Redesigning an antibody against a BrnT family toxin

A phenylalanine sits at the very end of our target, a bacterial BrnT family toxin, and the starting antibody rests its light-chain CDR-L3 loop against it. The heavy chain meets a helix and a strand.

Target sequence: MVYTKNKSFSFEWDNLKSEKNLKKHGVSFELAMTVFDDPWAWITTDEKHSTVTEVREWIVGLSDNGVLVVVFTKRLHGKVYRIISARAASRRERRIYEDFKKLSF

Starting antibody Fv: VH: QVQLVQSGAEVKKPGSSVKVSCKASGYTFTDGFIHWVRQAPGQGLEWIGVIEIKLRLIAYNQKFKGRATITADKSTSTAYMELSSLRSEDTAVYYCARSRTRDSKSHGVFDVWGQGTLVTVSS VL: QIQLTQSPSSLSASVGDRVTITCSASSSNVYIYWYQQKPGKAPKAWIYKTSNLMSGVPSRFSGSGSGTDYTLTISSLQPEDFATYYCQQNKEPPTTFGGGTKVEIK

Here is the predicted structure of the unmutated complex.
């Protein structure tokens, strides 16, 4: 399923995975998209779970409802972001998010 | 003694990619940030993004999201910035610069800069 | 994002003159940093957090300001001070720079 909500790039995801993620973590992928608008968000590469053909990345940022961790991969040279999973950030991850803001600014 | 040394100048065609390196010495590489900033000929400074080295936390200027990729190799104390889908307006000098952590009085300032890497994009 | 407008874009002054460069932010309560850049060289950190001189910066330089309006002042211009000066806000991402002020010696 493809969702186009932003001017600069679009999102896509598997609807069955989105339903499972909502049941398991209480986070919709629609909510997860809002993290990508947080200018304070940080990104890191999951080198252990990435392949040459699929680089998996984590973004941690403020959504419309709290700080989330969203796992994604880029498609079409960054024109499409595929959401793989999303969950609330842990207390440690929220601390890192707040500390990153302070260390940068 | 603190030094950032960048890779050499590059000439690229539109649509290609460039990867610039930035080797740090004289300090503990994992204790800080590496920023990437560019300056087009005769123009001002434009921030591309930053990496916090210890945890590899990366933030991008939204303008470059999707085209810029910032990485680091802790074993060689080297940061990298790759810019894809190059256009002529990407012609600039690309700098890496360090900022210190919050335990420094001058945290947030870009206190050490590399010498710059000229990237020329022309057909 | 926060836009910084430097004024003037260039100026010419004589050795010994008092020179003032302004940096206006599109948002309040920014943290302003200043950099000096000479032709063909990387920028050098000059002033951090509005008013604090980097080590080795001559005492003729000062920074001040609050709200949206910030200044860099050179109390008695010297020949080595001709350069382009950039302000930077480092409060909100993306960190942004002013357009620069080129200081030329008459």
């Amino acid at each position: 399923m493809v969702y186009t909500k932003n001017k600069s790039f679009s999102f896509e995801w598997d609807n069955l995975k989105s339903e499972k993620n909502l049941k398991k973590h209480g986070v919709s992928f629609e909510l997860a998209m809002t993290v990508f608008d947080d200018p304070w968000a940080w990104i890191t590469t999951d080198e252990k779970h990435s392949t040459v053909t699929e680089v998996r990345e984590w973004i941690v940022g403020l959504s419309d409802n709290g700080v989330l961790v969203v796992v994604f991969t880029k498609r079409l040279h960054g024109k499409v972001y595929r959401i793989i999973s999303a969950r609330a950030a842990s207390r440690r991850e929220r601390r890192i998010y707040e500390d990153f803001k302070k260390l940068s600014f | 003694q603190v030094q950032l040394v960048q890779s050499g100048a590059e000439v690229k065609k539109p649509g290609s990619s460039v990867k610039v390196s930035c080797k740090a010495s004289g300090y503990t590489f994992t204790d800080g940030f590496i920023h990437w900033v560019r300056q087009a000929p005769g123009q001002g400074l434009e921030w591309i993004g930053v990496i916090e080295i210890k945890l590899r936390l990366i933030a991008y200027n939204q303008k470059f999201k999707g085209r810029a990729t910032i990485t680091a190799d802790k074993s060689t104390s080297t940061a990298y910035m790759e810019l894809s889908s190059l256009r002529s307006e990407d012609t600039a000098v690309y700098y890496c610069a360090r900022s210190r952590t919050r335990d420094s009085k001058s945290h947030g300032v870009f206190d050490v800069w590399g010498q710059g890497t000229l990237v020329t994009v022309s057909s | 994002q926060i836009q910084l407008t430097q004024s003037p874009s260039s100026l010419s002054a004589s050795v010994g003159d008092r020179v003032t460069i302004t940096c206006s932010a599109s948002s309040s309560n920014v943290y302003i940093y200043w950099y000096q850049q000479k032709p063909g060289k990387a920028p050098k950190a000059w002033i951090y957090k509005t008013s604090n001189l980097m080590s080795g910066v001559p005492s003729r330089f000062s920074g001040s300001g609050s709200g949206t309006d910030y200044t860099l002042t050179i109390s008695s211009l010297q020949p080595e001070d001709f350069a382009t000066y950039y302000c930077q806000q480092n409060k909100e991402p993306p960190t942004t720079f002013g357009g620069g002020t080129k200081v030329e010696i008459k």

Every structure and binding effect here is computed, and none is an experimental finding. Numbering runs sequentially along each chain, without an antibody numbering scheme. Antibody residues are marked VH or VL, and unmarked residues belong to the toxin. Each mutant is built from and compared with the reference, meaning the best design so far.

1. VH Thr101 in CDR-H3 has no steady contact with the toxin, while VL Asn90 in CDR-L3 lies against Phe105. Would you expect VH T101S with VL N90V to destabilise the complex? Prediction: No, the complex is likely stabilised. VH Ser101 just grazes Leu103, and VL Val90 stays against Phe105. A nonpolar valine may suit that ring better than an amide does, though either substitution could be responsible. This mutant becomes the reference.

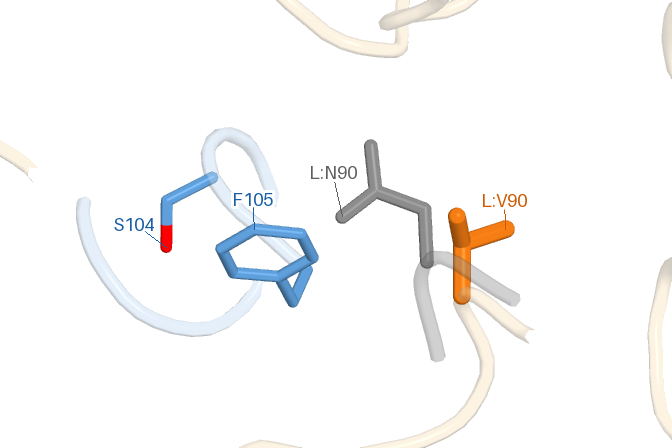
VL N90V beside Ser104 and Phe105, with the old side chain in gray, the new one in orange and the toxin's residues in blue. Throughout, dashed lines are the polar contacts of just the one model drawn; a bond that most other predictions lack is treated as absent in the text.

2. VH Leu57 in CDR-H2 rests on Trp42 and Phe100, and VL Pro93 in CDR-L3 on Pro39 and Trp40. Does VH L57V with VL P93A make this antibody a better binder? Prediction: No, a far worse one. The mutant cannot be placed reliably on the toxin, so its contacts are unknown. Both side chains shrink, which may leave the aromatic surfaces poorly covered.

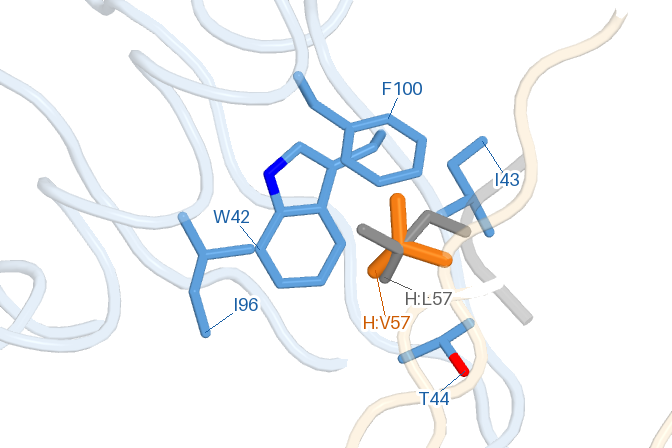
VH L57V with the toxin's Trp42, Thr44 and Phe100.

3. VH Phe33 in CDR-H1 touches Phe100, Leu103 and Ser104, while VH Leu57 meets Trp42 and Phe100. What's the binding verdict on VH F33Y with VH L57M? Prediction: Unfavorable, with much weaker binding expected. VH Met57 keeps the same partners, but VH Tyr33 retains only Leu103, and VH Trp47 loses Phe105. The added hydroxyl or the more flexible methionine may disturb a close fit.

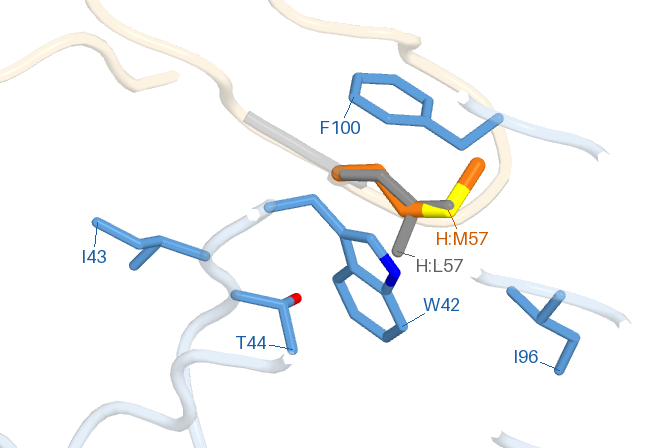
VH L57M near the toxin's Trp42, Ile96 and Phe100.

4. VL Glu92 leans on Trp40, and its neighbour VL Pro93 on both Pro39 and Trp40. Does VL E92V with VL P93F confer improved recognition of the toxin? Prediction: No, modelled recognition worsens sharply. No dependable bound arrangement emerges. Proline restricts the backbone, so replacing it may cost CDR-L3 a shape that extra hydrophobic surface cannot make up for.

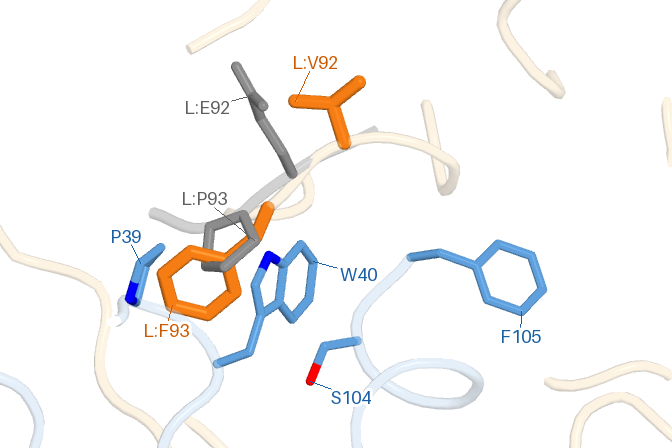
VL E92V and VL P93F with the toxin's Pro39, Trp40 and Phe105.

5. VH Glu52 in CDR-H2 lies against Phe100, while VL Pro93 covers Pro39 and Trp40. What is the expected affinity change for VH E52S with VL P93M? Prediction: A large decrease. The complex is too uncertain for its contacts to be read. Serine has less reach than glutamate and methionine lacks proline's ring, and either difference could matter.

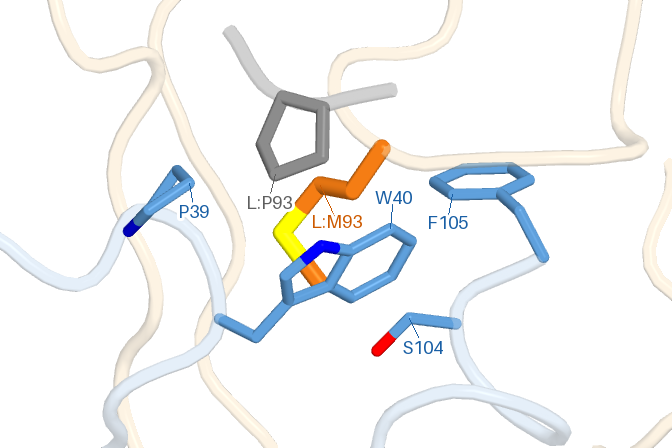
VL P93M near the toxin's Pro39, Trp40, Ser104 and Phe105.

6. VH Glu52 contacts Phe100, and VH Ser101 only brushes Leu103. Should VH E52I with VH S101I be considered a downgrade from the reference? Prediction: Yes, a large downgrade. VH Ile52 still meets Phe100, but VH Ile101 finds no lasting partner and VH Arg102 loses Leu103. The branched side chains may shift CDR-H3, or the glutamate's charge may be missed.

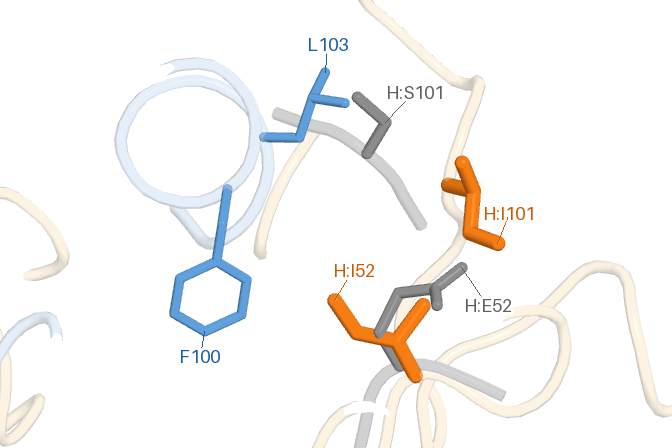
VH E52I and VH S101I with the toxin's Phe100 and Leu103.

7. VH Asp103 in CDR-H3 touches the toxin's Leu103, and VL Pro93 sits on Pro39 and Trp40. Would you expect VH D103L with VL P93M to destabilise the complex? Prediction: Yes, the complex is likely destabilised, and severely. VH Leu103 makes no steady contact, while VL Met93 reaches Pro39, Trp40 and Phe105. The lost CDR-H3 contact or a looser CDR-L3 may outweigh that extra reach.

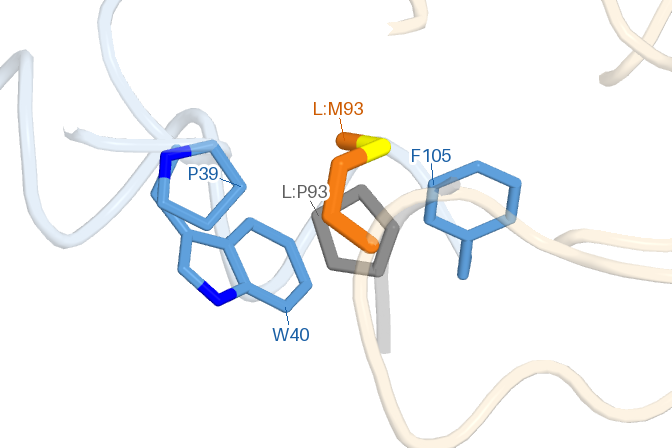
VL P93M with the toxin's Pro39, Trp40 and Phe105.

8. In CDR-H2, VH Leu55 skims Thr44, and VH Arg56 forms a backbone hydrogen bond to it. Does VH L55R with VH R56L make this antibody a better binder? Prediction: Yes, it is expected to. VH Arg55 forms a salt bridge with Asp99, and VH Leu56 preserves the backbone bond. VH Leu57 now touches Thr44 too, and VH Ser84 bonds to the backbone of His77. The charge pairing is a plausible cause, although it is not tested alone. Both substitutions enter the reference.

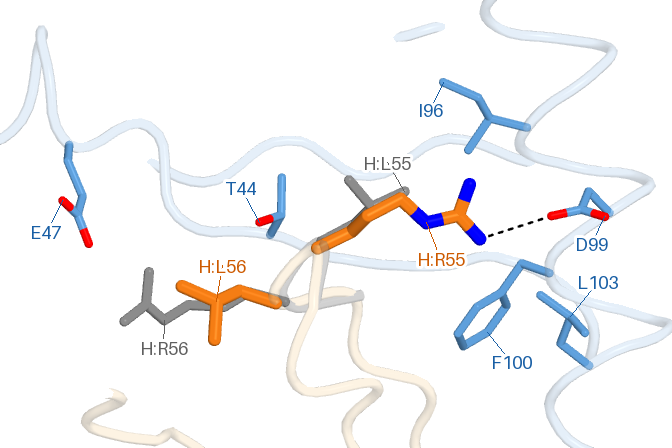
VH L55R and VH R56L near the toxin's Thr44, Ile96 and Asp99.

9. VH Glu52 rests on Phe100, while VH Ile58 in CDR-H2 pairs backbone to backbone with Ile43. What's the binding verdict on VH E52Q with VH I58L? Prediction: Unfavorable, with far weaker computed binding. Both contacts survive, and VH Leu58 also presses against Ile43. In the framework, however, VH Tyr60 loses Ile43, and VH Lys65 and VH Gly66 lose hydrogen bonds to Phe36 and Tyr81. VH Arg55 meets Ile96 but nears the similarly charged Arg92. Together these changes suggest a less suitable seating of the heavy chain.

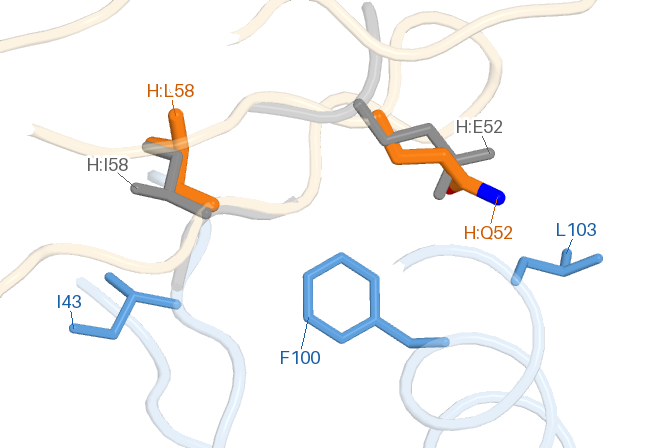
VH E52Q and VH I58L with the toxin's Ile43, Phe100 and Leu103.

10. VH Glu52 borders Phe100, and VL Pro93 borders Pro39 and Trp40. Does VH E52V with VL P93F confer improved recognition of the toxin? Prediction: No, modelled recognition is far worse. There is no trustworthy placement to inspect. Losing the acid, the proline or both may be to blame, as in earlier mutants at these positions.

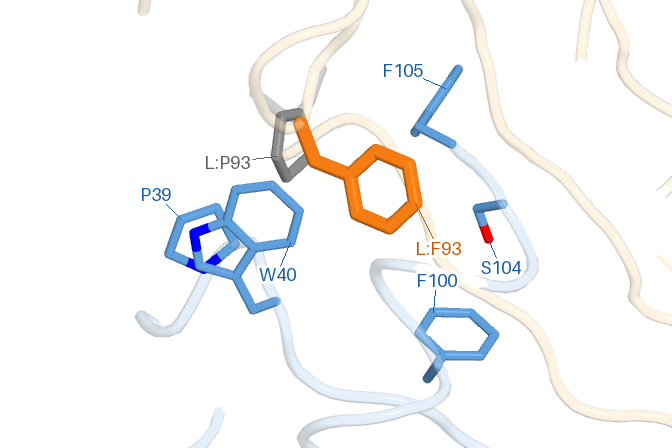
VL P93F near the toxin's Pro39, Trp40, Phe100 and Phe105.

11. VH Glu52 touches Phe100, and VH Ile58 shares a backbone hydrogen bond with Ile43. What is the expected affinity change for VH E52D with VH I58W? Prediction: A decrease. VH Asp52 keeps Phe100, and VH Trp58 keeps the backbone bond while spreading over Ile43, Thr44 and Thr45. Yet hydrogen bonds from VH Thr69 to Lys74 and from VH Ser84 to His77 disappear. Accommodating the bulky ring may nudge the framework away.

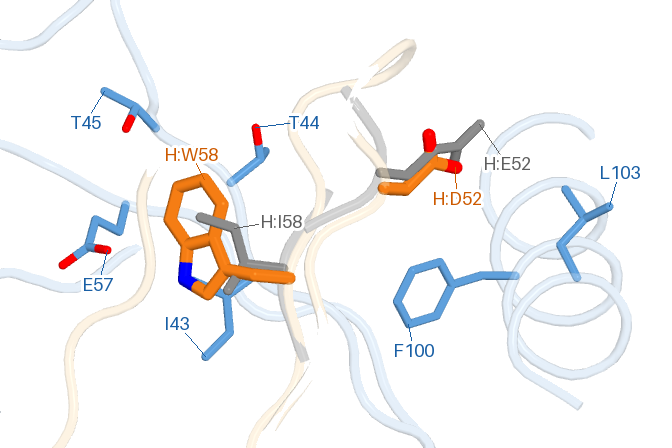
VH E52D and VH I58W with the toxin's Ile43, Thr44, Thr45 and Phe100.

12. VH Phe33 lies on Leu103 and Ser104. VH His107 in CDR-H3 touches Leu103 and hydrogen bonds to the backbones of Lys102, Leu103 and Phe105. Should VH F33V with VH H107M be considered a downgrade from the reference? Prediction: No, essentially a lateral move. VH Val33 scarcely reaches Leu103, VH Met107 has no steady partner, and VH Ser84 loses its bond to His77. The contacts do not explain why these losses cost so little. The reference stays unchanged.

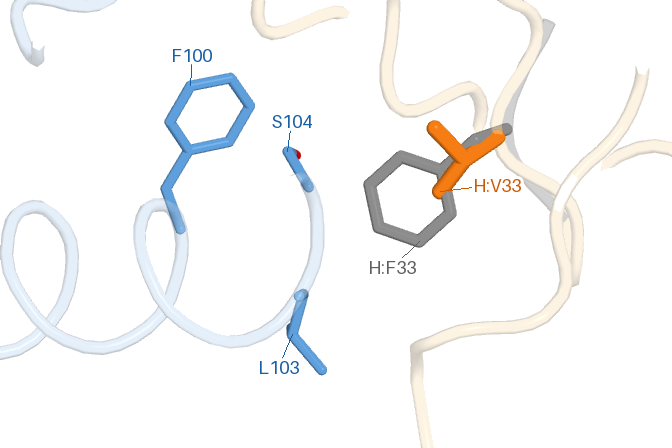
VH F33V beside the toxin's Phe100, Leu103 and Ser104.

13. VH His107 touches Leu103 and bonds to the backbone of the toxin's tail, whereas VH Val109, also in CDR-H3, has no steady contact. Would you expect VH H107G with VH V109L to destabilise the complex? Prediction: No, the complex is likely stabilised. Neither new residue holds the toxin. Instead, VH Arg102 gains hydrogen bonds to the backbones of Leu103 and Phe105 and settles against Phe105. The benefit seems indirect, perhaps from a reshaped loop that brings the arginine closer. This mutant becomes the reference.

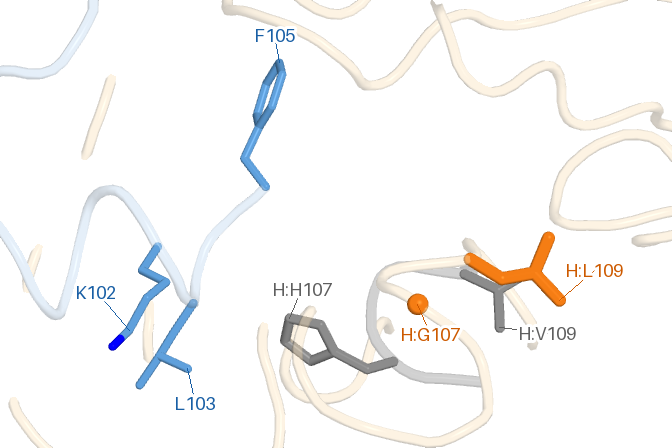
VH H107G and VH V109L with the toxin's Lys102, Leu103 and Phe105.

14. VL Pro93 now contacts Pro39, Trp40 and Phe105, and VL Thr95 in the same loop also meets Phe105. Does VL P93W with VL T95W make this antibody a better binder? Prediction: No, a much worse one. VL Trp93 touches Trp40, Phe100 and Leu103, while VL Trp95 touches Leu103 and bonds to Ser104. Neither retains Phe105, VH Arg102 loses its new hydrogen bonds, and VH Phe33 loses Ser104. The large rings probably displace the toxin's tail.

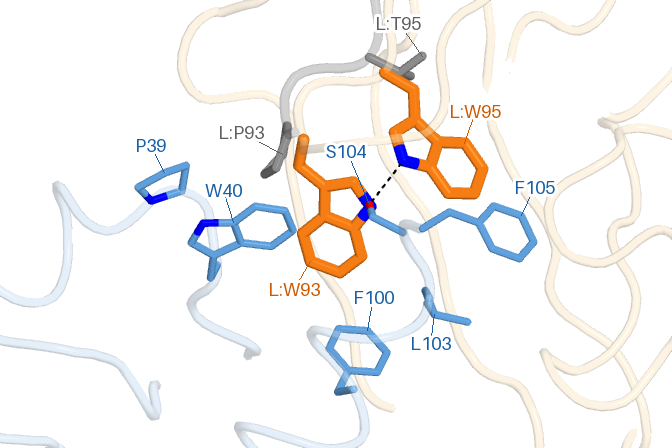
VL P93W and VL T95W near the toxin's Trp40, Phe100, Leu103, Ser104 and Phe105.

15. VH Arg55 pairs with Asp99, and VH Leu57 sits against Trp42, Thr44 and Phe100. What's the binding verdict on VH R55Y with VH L57T? Prediction: Unfavorable, with much weaker binding expected. No convincing complex is found. Tyrosine cannot form the salt bridge, and threonine is smaller and more polar than leucine, so both substitutions could contribute.

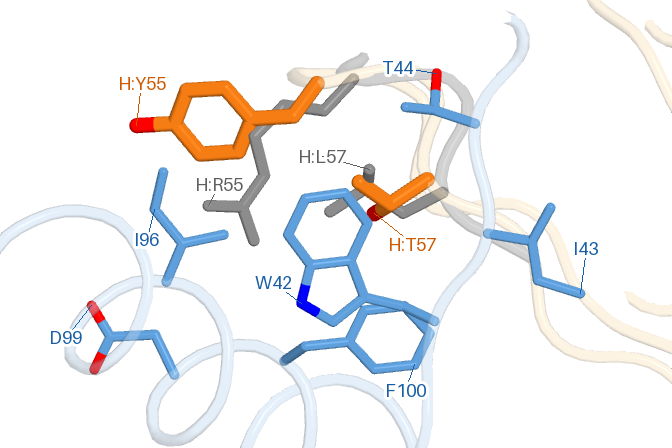
VH R55Y and VH L57T with the toxin's Trp42, Thr44, Asp99 and Phe100.

16. VH Ala59 in CDR-H2 touches Phe100, while VL Pro93 meets Pro39, Trp40 and Phe105. Does VH A59L with VL P93W confer improved recognition of the toxin? Prediction: No, modelled recognition worsens greatly. VH Leu59 reaches Trp40 and Phe100, VL Trp93 touches Trp40 and bonds to the Phe100 backbone, and VH Lys65 gains a bond to the Asp38 backbone. But the Asp99 salt bridge breaks, VH Phe33 loses Ser104, and VH Arg102 loses its backbone bond with Leu103. Added bulk may push these partners apart.

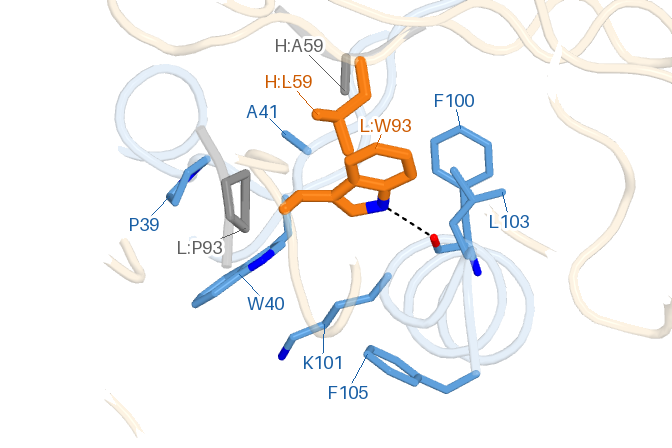
VH A59L and VL P93W near the toxin's Pro39, Trp40, Phe100 and Phe105.

The best design overall is mutant 13, which is predicted to bind far better than the starting antibody. It carries VH L55R, R56L, T101S, H107G and V109L, together with VL N90V.

Final antibody Fv: VH: QVQLVQSGAEVKKPGSSVKVSCKASGYTFTDGFIHWVRQAPGQGLEWIGVIEIKRLLIAYNQKFKGRATITADKSTSTAYMELSSLRSEDTAVYYCARSRSRDSKSGGLFDVWGQGTLVTVSS VL: QIQLTQSPSSLSASVGDRVTITCSASSSNVYIYWYQQKPGKAPKAWIYKTSNLMSGVPSRFSGSGSGTDYTLTISSLQPEDFATYYCQQVKEPPTTFGGGTKVEIK

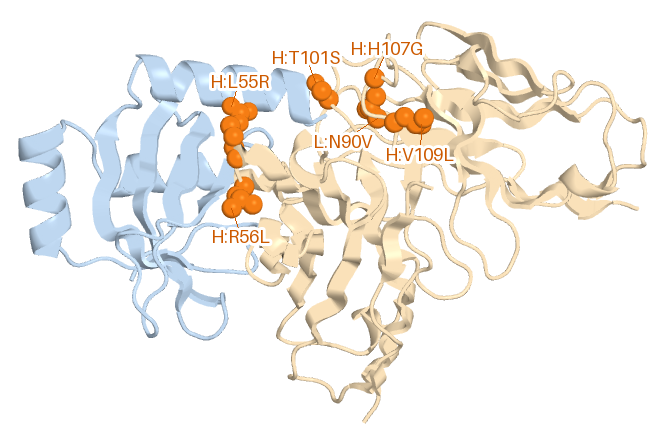
The whole final complex, with the toxin in pale blue, the antibody in pale orange and the side chains that differ from the start as orange spheres.

So what does this toxin want from a binder? Every mutant pairs two substitutions, so preferences at single positions remain inferences. Along the strand from Trp42 to Thr44, the predictions favor backbone hydrogen bonds from VH positions 56 and 58, with leucine at VH 57 bridging to Phe100. Against the helix they favor a positive side chain at VH 55 for Asp99, and glutamate at VH 52 and a small alanine at VH 59 beside Phe100. Framework residues, including VH Tyr60, VH Lys65 and VH Thr69, extend this surface.

At the tail, the predictions favor a CDR-H3 that lets VH Arg102 reach the backbones of Leu103 and Phe105, as it does with glycine at VH 107 and leucine at VH 109. VH Phe33 covers Leu103 and Ser104, though valine is tolerated there in one pairing. Around Pro39, Trp40 and Phe105, they favor a compact CDR-L3 with proline at VL 93 and threonine at VL 95.

The predictions argue against replacing VL Pro93, VH Glu52 or VH Leu57, since every mutant that does so falls behind. They also discourage tryptophan at VH 58, VL 93 or VL 95, where new local contacts come with lost hydrogen bonds elsewhere in the interface.